The site on Competence protein J (ComJ) from Hyphomicrobiales poses a mixed chemical problem: its loops place aromatic side chains close to carboxylates, so a binder must cover greasy surface without stranding polar groups. Structures and binding outcomes here were all computed, and none was measured.

Target sequence: MTVLHTTELEIFADYFQFYLQDEAVDEDWGTFWTDETVERMLAVGDCSVGIATARNMNVPVVLSVHDEAPEADFGEWELVNECSFRVRSGQMMLIGCTEGAPQERARFSLAPGSYRLRVSYVGLDDLSDDGLEGDDFYRLQIWPGPFGETRTLKERAGAAG

Starting minibinder, 79 residues: MKTVRELLREYLEEYLENYEDLEPDFDVEELVEEQMEQREREGDDSGDPEETARRYSNRAINLLLRSRGLGRRFRFRRR

Computed backbone of the complex, before any changes:
Amino acid sequence: MTVLHTTELEIFADYFQFYLQDEAVDEDWGTFWTDETVERMLAVGDCSVGIATARNMNVPVVLSVHDEAPEADFGEWELVNECSFRVRSGQMMLIGCTEGAPQERARFSLAPGSYRLRVSYVGLDDLSDDGLEGDDFYRLQIWPGPFGETRTLKERAGAAG
Amino acid sequence: MKTVRELLREYLEEYLENYEDLEPDFDVEELVEEQMEQREREGDDSGDPEETARRYSNRAINLLLRSRGLGRRFRFRRR
Repeated sequence: MTVLHTTELEIFADYFQFYLQDEAVDEDWGTFWTDETVERMLAVGDCSVGIATARNMNVPVVLSVHDEAPEADFGEWELVNECSFRVRSGQMMLIGCTEGAPQERARFSLAPGSYRLRVSYVGLDDLSDDGLEGDDFYRLQIWPGPFGETRTLKERAGAAG
Repeated sequence: MKTVRELLREYLEEYLENYEDLEPDFDVEELVEEQMEQREREGDDSGDPEETARRYSNRAINLLLRSRGLGRRFRFRRR
């Protein structure tokens, strides 16, 4: 397994969300969030993925692109989801709802095709009284692979099993 | 140039409009005033009014959702 690209950044997760998306794709995020996807903290569109966050402020994100599925190392994470997305143009971004344009660090290239995304979440309950400060952290791991279903690989504690 | 107060009102109104199926029983001006009073108590004179207004609108939203026991059900449409 080889890490082909990695970046660490903060994203302003206004509205408790940010998106992984092909820059050339115009998707309506307004249909993403239902009772199910809010609870799962993940909403999958055609060529984009919405990721819910615990805070509506700048949140720390690490993203890595791999040549194959990374090890299943879920022990320190509170929630782990996996899904597929498609790449059309090959110019990808991470972006918050109210950002006019992505940060340069939030841009990266992928060959067009089908990909898996694993999103890992930690620190989801470690927030200040006013919800602005916290230790929440989000890991995104991407690799090429056949299009597949969305699955929760590790459920949040207290999710009734 | 809009003031922090004007931007705060606008951002808070937008936030509330994007909450799915929320009945508009909030006093937006009261929420704005509470945050502007909090800003004064903190001595916050941050330079960028848009960033400042976003932080206080987001704080107001967080406190409102917590007090009402509401989830984070937002429908944000791209501009």

This design, the initial lead, met the site with its first helix, third helix and C-terminal loop. Residues are the binder's unless labelled as the target's.

The first mutant was Y15Q/R66K/F76P. Y15 had hydrogen-bonded to target Y15 and N56, R66 to the target D129 backbone, and F76 had rested against target Y15 and C97. With these replacements in place, predicted binding stayed about level, and the lead was retained. Q15 lost the hydrogen bonds, K66 kept its bond, and P76 lay against target F16 and V38. New contacts from N18 and Y19 to target Y15 may have compensated.

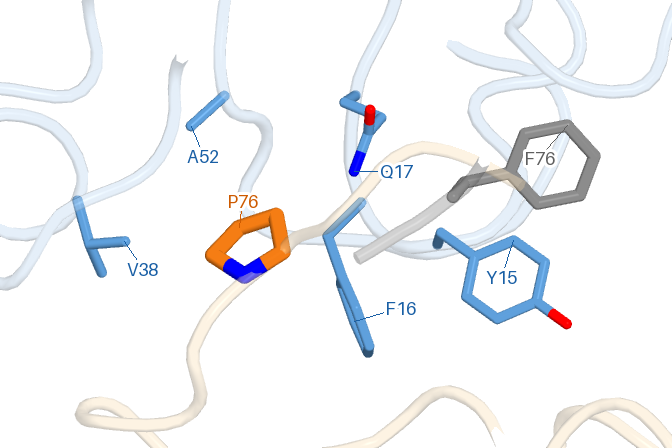
F76P near target Y15, F16 and V38, with the old side chain gray, the new one orange and target residues blue. Dashes in these pictures mark polar contacts in a single prediction; the description keeps to bonds found in a majority of the models.

In N18Q/L65V, the original N18 had touched target Y15, while L65 had no steady partner. Predicted engagement of the target waned. Q18 still met target Y15 and V65 remained unengaged, so the contacts did not explain the decline.

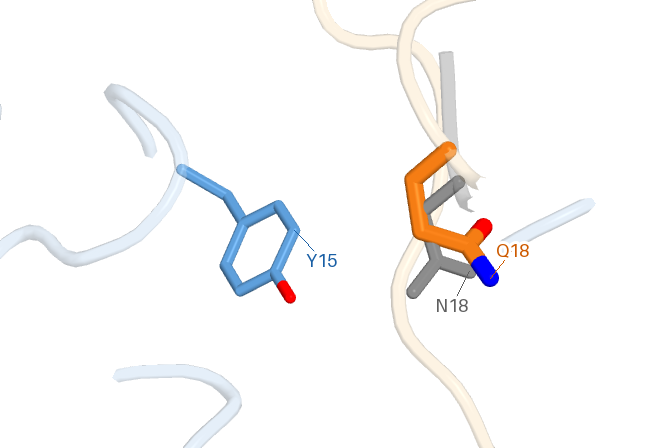
N18Q beside target Y15.

N18D/R73H/R75L changed N18 again, along with R73, which touched target V38, and the unengaged R75. Versus the current lead, this mutant was predicted to be the weaker binder. D18 hydrogen-bonded to target Y15, H73 stayed on target V38 and L75 reached target F16. However, the binder moved and its Y15 lost hydrogen bonds, perhaps outweighing those gains.

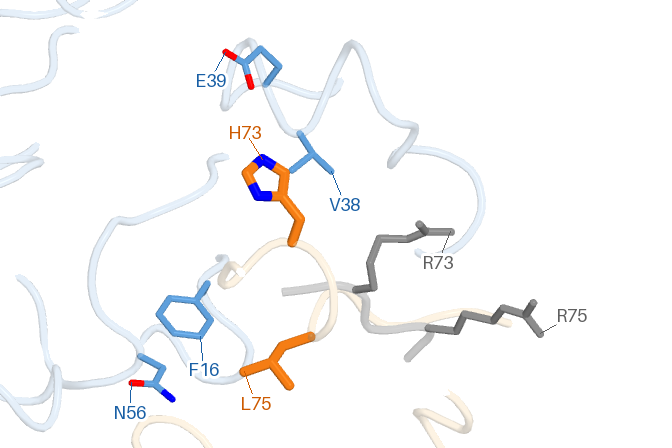
R75L and R73H near target F16 and V38.

Y15N/R77H replaced the hydrogen-bonding tyrosine of helix 1 and an arginine that grazed target G30. In effect, the pair left predicted binding where it was. N15 hydrogen-bonded to target Y15, H77 settled against target G30, and N18 and Y19 again gained contacts. A ring at binder position 15 appeared dispensable.

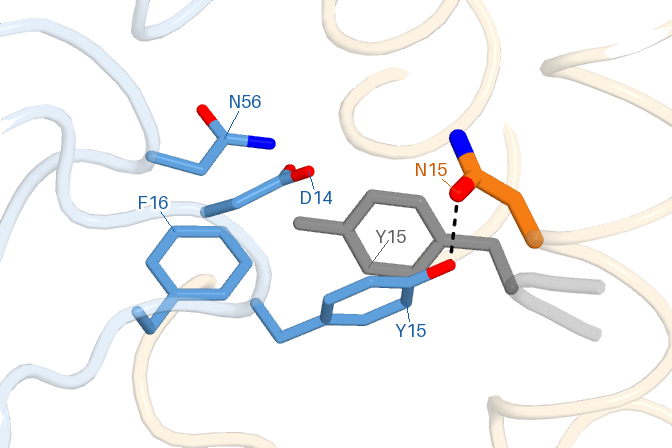
Y15N near target D14, Y15 and N56.

N58S/R59F/R78Y altered three polar contacts: N58 had hydrogen-bonded to target D14 and the target N56 backbone, while R59 and R78 had formed salt bridges with target D130 and D26, respectively. Predicted binding strength was far lower than for the current lead. The binder shifted, with S58 touching only target F12, F59 only target L132, and Y78 target Y15, C97 and T98. Serine was probably too short to replace the amide, and phenylalanine could not pair with a carboxylate.

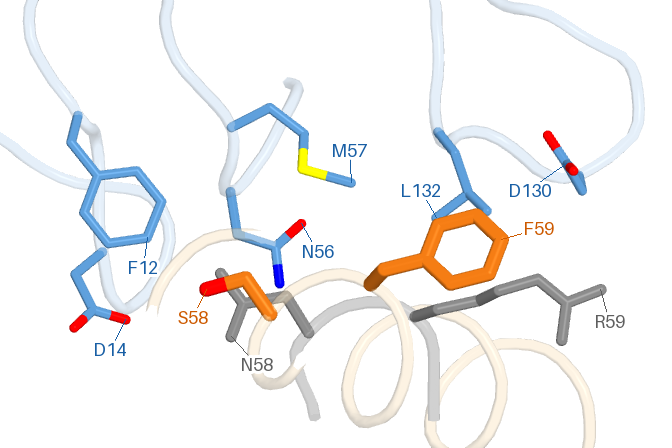
N58S and R59F among target F12, D14, N56, D130 and L132.

E14V/R78Y removed the same bridge to target D26, together with a glutamate at the margin of target Y15. With both in place, computed binding stayed about level. V14 remained peripheral, and Y78 again covered target Y15, C97 and T98. This tolerance suggested that the preceding loss arose at positions 58 and 59.

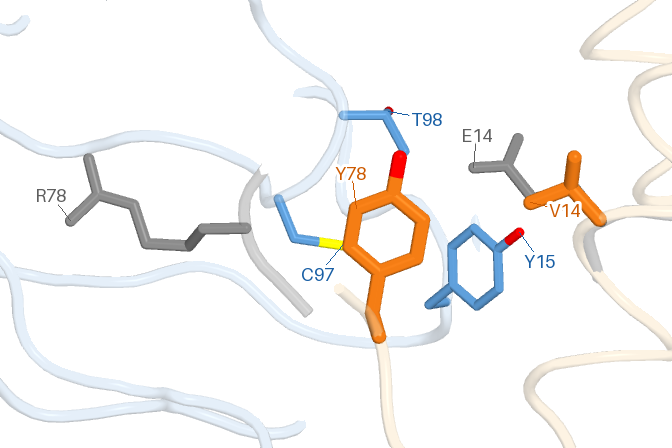
R78Y and E14V near target Y15, C97 and T98.

Y15R/F74P exchanged two aromatics: Y15, bonded to target Y15 and N56, and F74, which lay against target Y15 and F16. Predicted engagement intensified, and this mutant became the current lead. R15 formed a salt bridge with target D14 as R54 lost its own, and P74 nestled among target Q17, W33, V38 and A52. N18 and Y19 gained contacts too, but had also done so in mutants that stayed level. The likelier causes were the new charge pair or the fit of a compact, rigid proline, though neither was isolated.

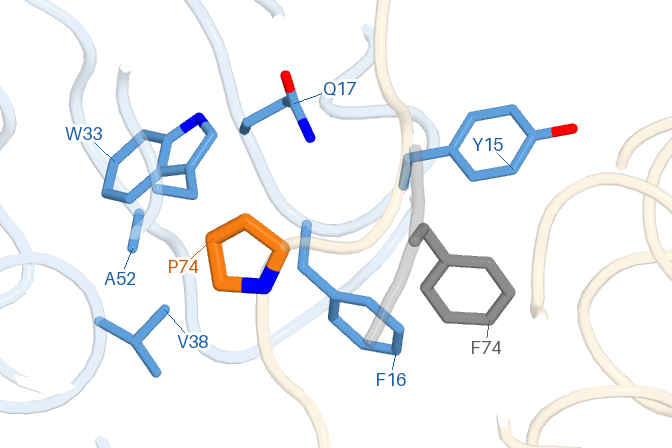
F74P among target Y15, F16, Q17, W33, V38 and A52.

R66K/R72P/F76A was built on this new lead, where R66 bonded to the backbone and carboxylate of target D129, R72 touched target F16, and F76 met target Y15 and C97. The mutant was predicted to be about as good a binder, and was not carried forward. K66 kept only the backbone bond, P72 touched target F16 and A54, and A76 moved to target G30. R77 took over contact with target Y15, possibly offsetting the missing ring.

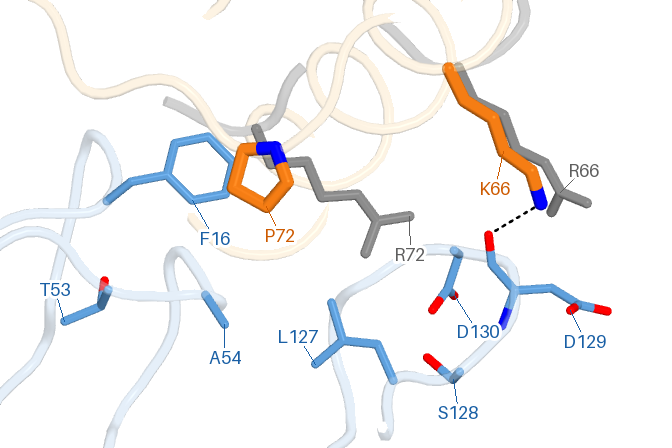
R72P and R66K near target F16, A54 and D129.

In E42D/R54Q/R77P, the original E42 had sat near the like-charged target D130, R54 had touched target F12, and R77 had lacked a steady partner. Together the replacements pushed predicted binding upward, and all were carried into the current lead. D42 only grazed target L132, Q54 stayed on target F12, and P77 lay against target Y15 and C97. The shorter acid may have eased repulsion, and proline may have steadied the loop while covering nonpolar surface; their contributions were not separated.

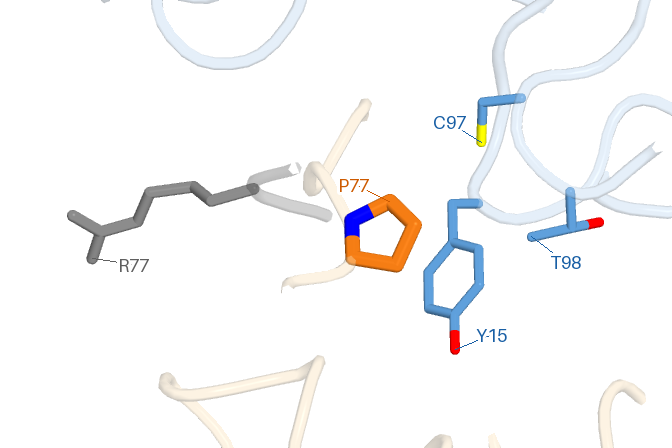
R77P beside target Y15, C97 and T98.

Y19L/N58Y replaced a ring lying against target Y15 and F16, and the amide bonded to target D14 and N56. Binding strength was predicted to be far below that of the current lead. L19 made no lasting contact. Y58 still bonded to target D14 but not to the target N56 backbone, and neighbouring Q54, R55 and R59 lost contacts, suggesting that the ring crowded helix 3.

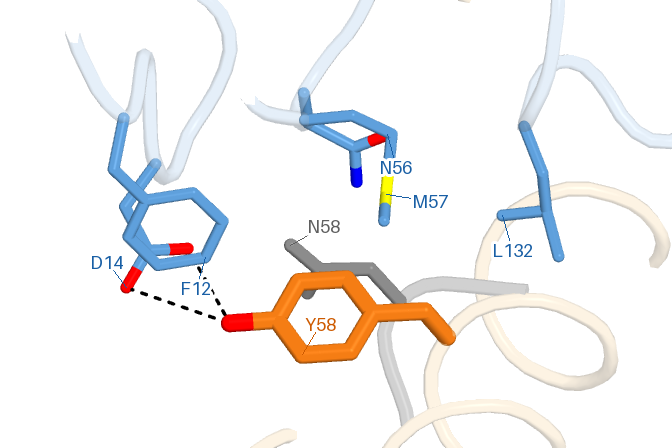
N58Y among target F12, D14, N56 and M57.

R59Y/R75Y targeted the salt bridge from R59 to target D130, and R75, whose backbone now bonded to target Y15 and Q17. With the tyrosines in place, predicted binding fell. Y75 preserved the backbone bonds, whereas Y59 touched only target L132. The lost charge pair was the likelier cause, as R59F had also suggested.

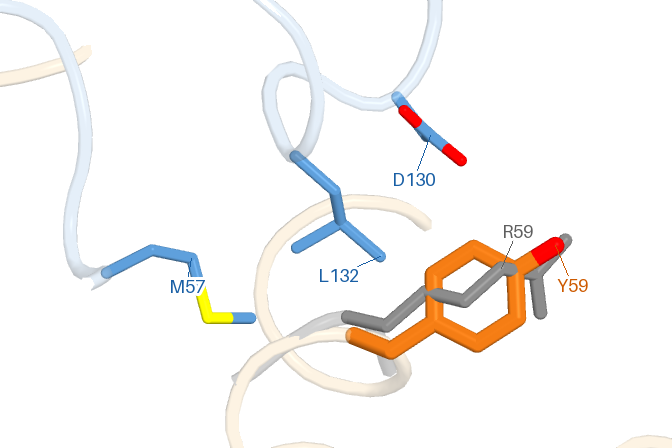
R59Y near target M57, D130 and L132.

E14N/R72Q changed the peripheral E14 and an arginine resting on target F16 and L127. Modelled engagement persisted essentially unchanged. N14 stayed marginal, while Q72 kept target F16 and bonded to the target A54 backbone, suggesting that position 72 did not need a charge.

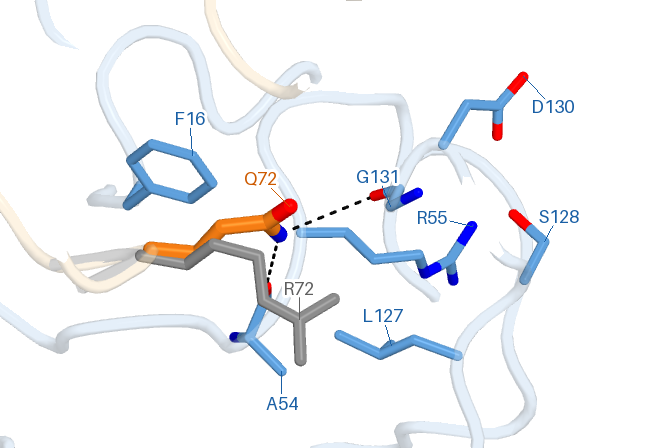
R72Q near target F16, A54 and L127.

E14I/N58F/L65M involved the marginal E14, the hydrogen-bonding N58, and L65, which now touched target F16. Versus the current lead, it was predicted to be a much weaker binder. I14 was unengaged and M65 kept its partner. F58 touched target F12 and M57 but could not hydrogen-bond, probably leaving target D14 and N56 less well satisfied.

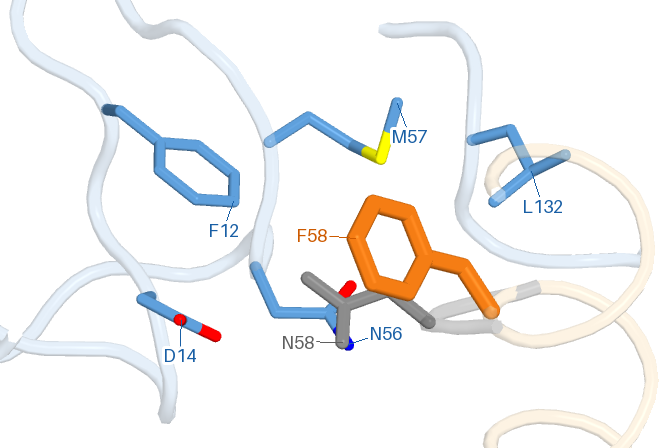
N58F among target F12, D14, N56 and M57.

In R72K/F76H, R72 had touched target F16 and L127, and F76 had lain against target W29 and G30. The pair pushed predicted binding downward. K72 kept only target F16, H76 retained both partners, and R66 lost its salt bridge. Because Q72 had also given up target L127 without penalty, a more polar ring beside the tryptophan might have been responsible, but A76 had been tolerated earlier and the cause remained unclear.

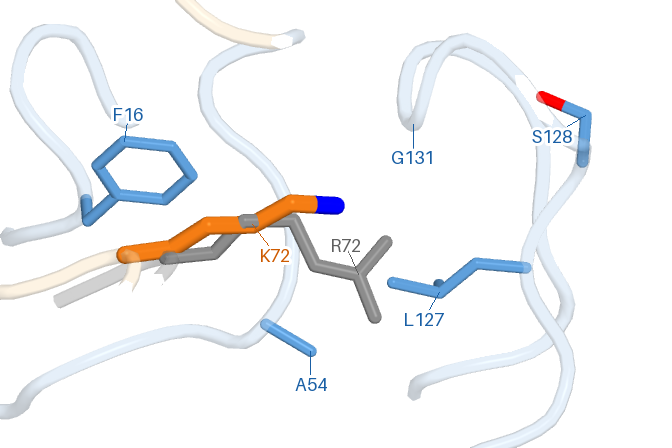
R72K near target F16 and L127.

L63F/R72M replaced a leucine against target D130 and the arginine on target F16 and L127. Computed binding strength seemed level with the current lead. F63 lost contact, M72 kept target F16, and R66 traded its salt bridge for a backbone bond to target D129. Neither that bridge nor the leucine contact appeared essential.

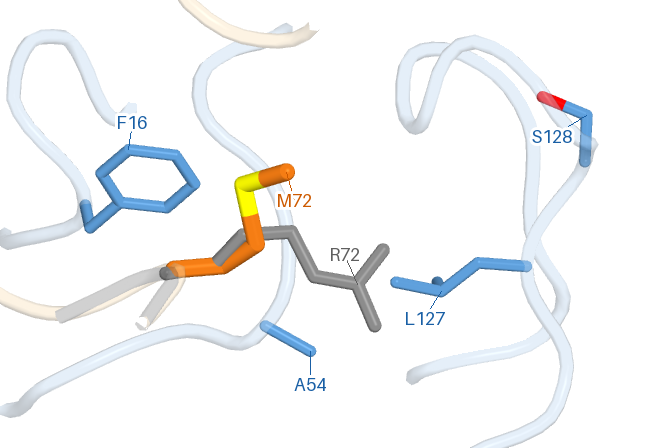
R72M near target F16 and L127.

N18L/Y19A/P74L altered N18, hydrogen-bonded to target Y15; Y19, against target Y15 and F16; and P74, enclosed by target F16, Q17, W33, V38 and A52. With these in place, predicted binding fell steeply. The binder moved, L18 lost the hydrogen bond, A19 made no contact, and L74 offered only a backbone bond to target Q17. R75 also lost its backbone bonds, so both helix and loop had apparently loosened.

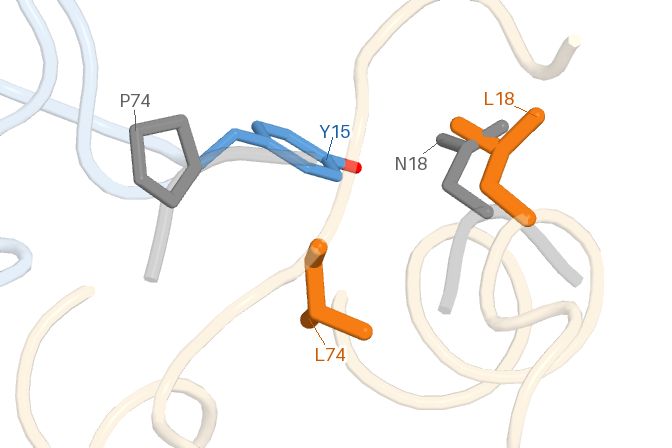
P74L and N18L with target Y15.

N18D/R66K changed the asparagine bonded to target Y15 and the arginine paired with target D129. Predicted engagement held about steady. D18 and K66 reproduced those interactions, as suited a similarly sized acceptor and another cation. The earlier decline with N18D therefore probably reflected its accompanying replacements or the different lead.

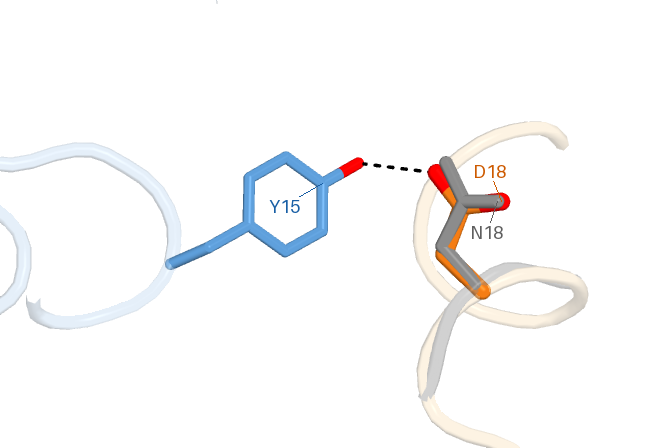
N18D beside target Y15.

Y19A/R73L removed the ring against target Y15 and F16 and the arginine on target V38. This mutant was predicted to be much the weaker binder. L73 kept target V38 and added target M41, but A19 touched nothing and the binder shifted. Every mutant lacking Y19 had fared far worse, implicating its aromatic contacts, although it was never replaced alone.

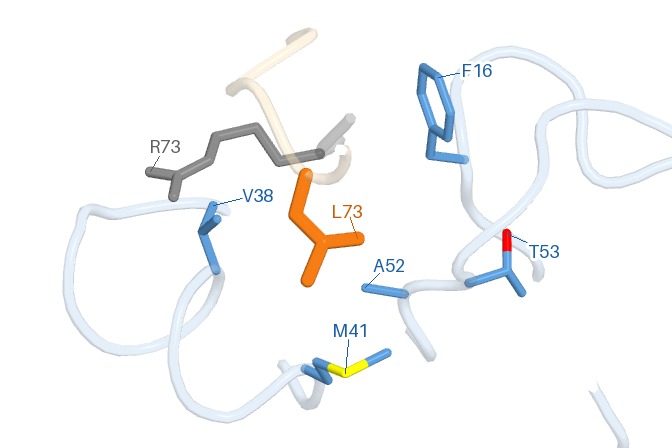
R73L near target V38 and M41.

R55I/L63I/P74I placed isoleucines where R55 had met target M57 and L132, L63 had met target D130, and P74 had filled its hollow. Overall, they pushed predicted binding downward. I55 lost target L132, I63 hardly reached target D130, and I74 lost target Q17 and A52. R75 also lost its backbone bond to target Y15, consistent with proline having set the loop's shape.

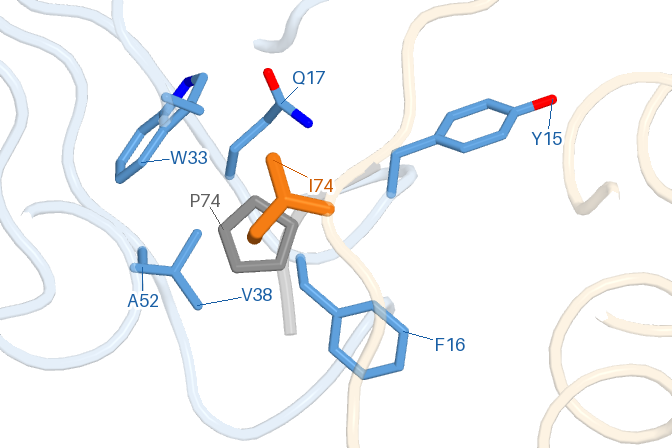
P74I among target F16, Q17, W33, V38 and A52.

The best design overall carried Y15R/E42D/R54Q/F74P/R77P. It was predicted to bind far better than the starting design, with a confidently modelled interface.

Final sequence: MKTVRELLREYLEERLENYEDLEPDFDVEELVEEQMEQRERDGDDSGDPEETAQRYSNRAINLLLRSRGLGRRPRFPRR

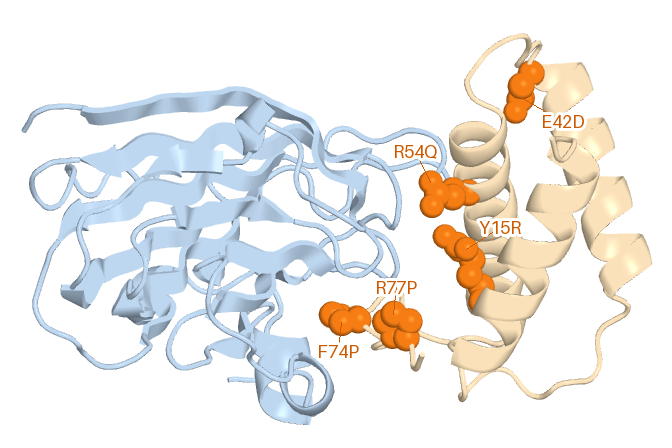
The final complex, with the target pale blue, the binder pale orange and side chains that differ from the start as orange spheres.

For this target, the predictions favored a small amide at binder position 58 to bond with target D14 and N56, arginine at 59 to pair with target D130, and tyrosine at 19 against target Y15 and F16. They also favored proline at 74 in the hollow by target W33 and V38, with the backbone of 75 free to bond to target Y15 and Q17. Arginine at 15 facing target D14, proline at 77 against target Y15 and C97, a shorter acid at 42 and glutamine at 54 accompanied the predicted gains. Position 18 accepted asparagine or aspartate, 66 accepted either arginine or lysine, and 14 and 72 tolerated varied chemistry. The changes to avoid, inferred from combined replacements, were serine or aromatics at 58, aromatics at 59, loss of the ring at 19, and branched aliphatic side chains at 74.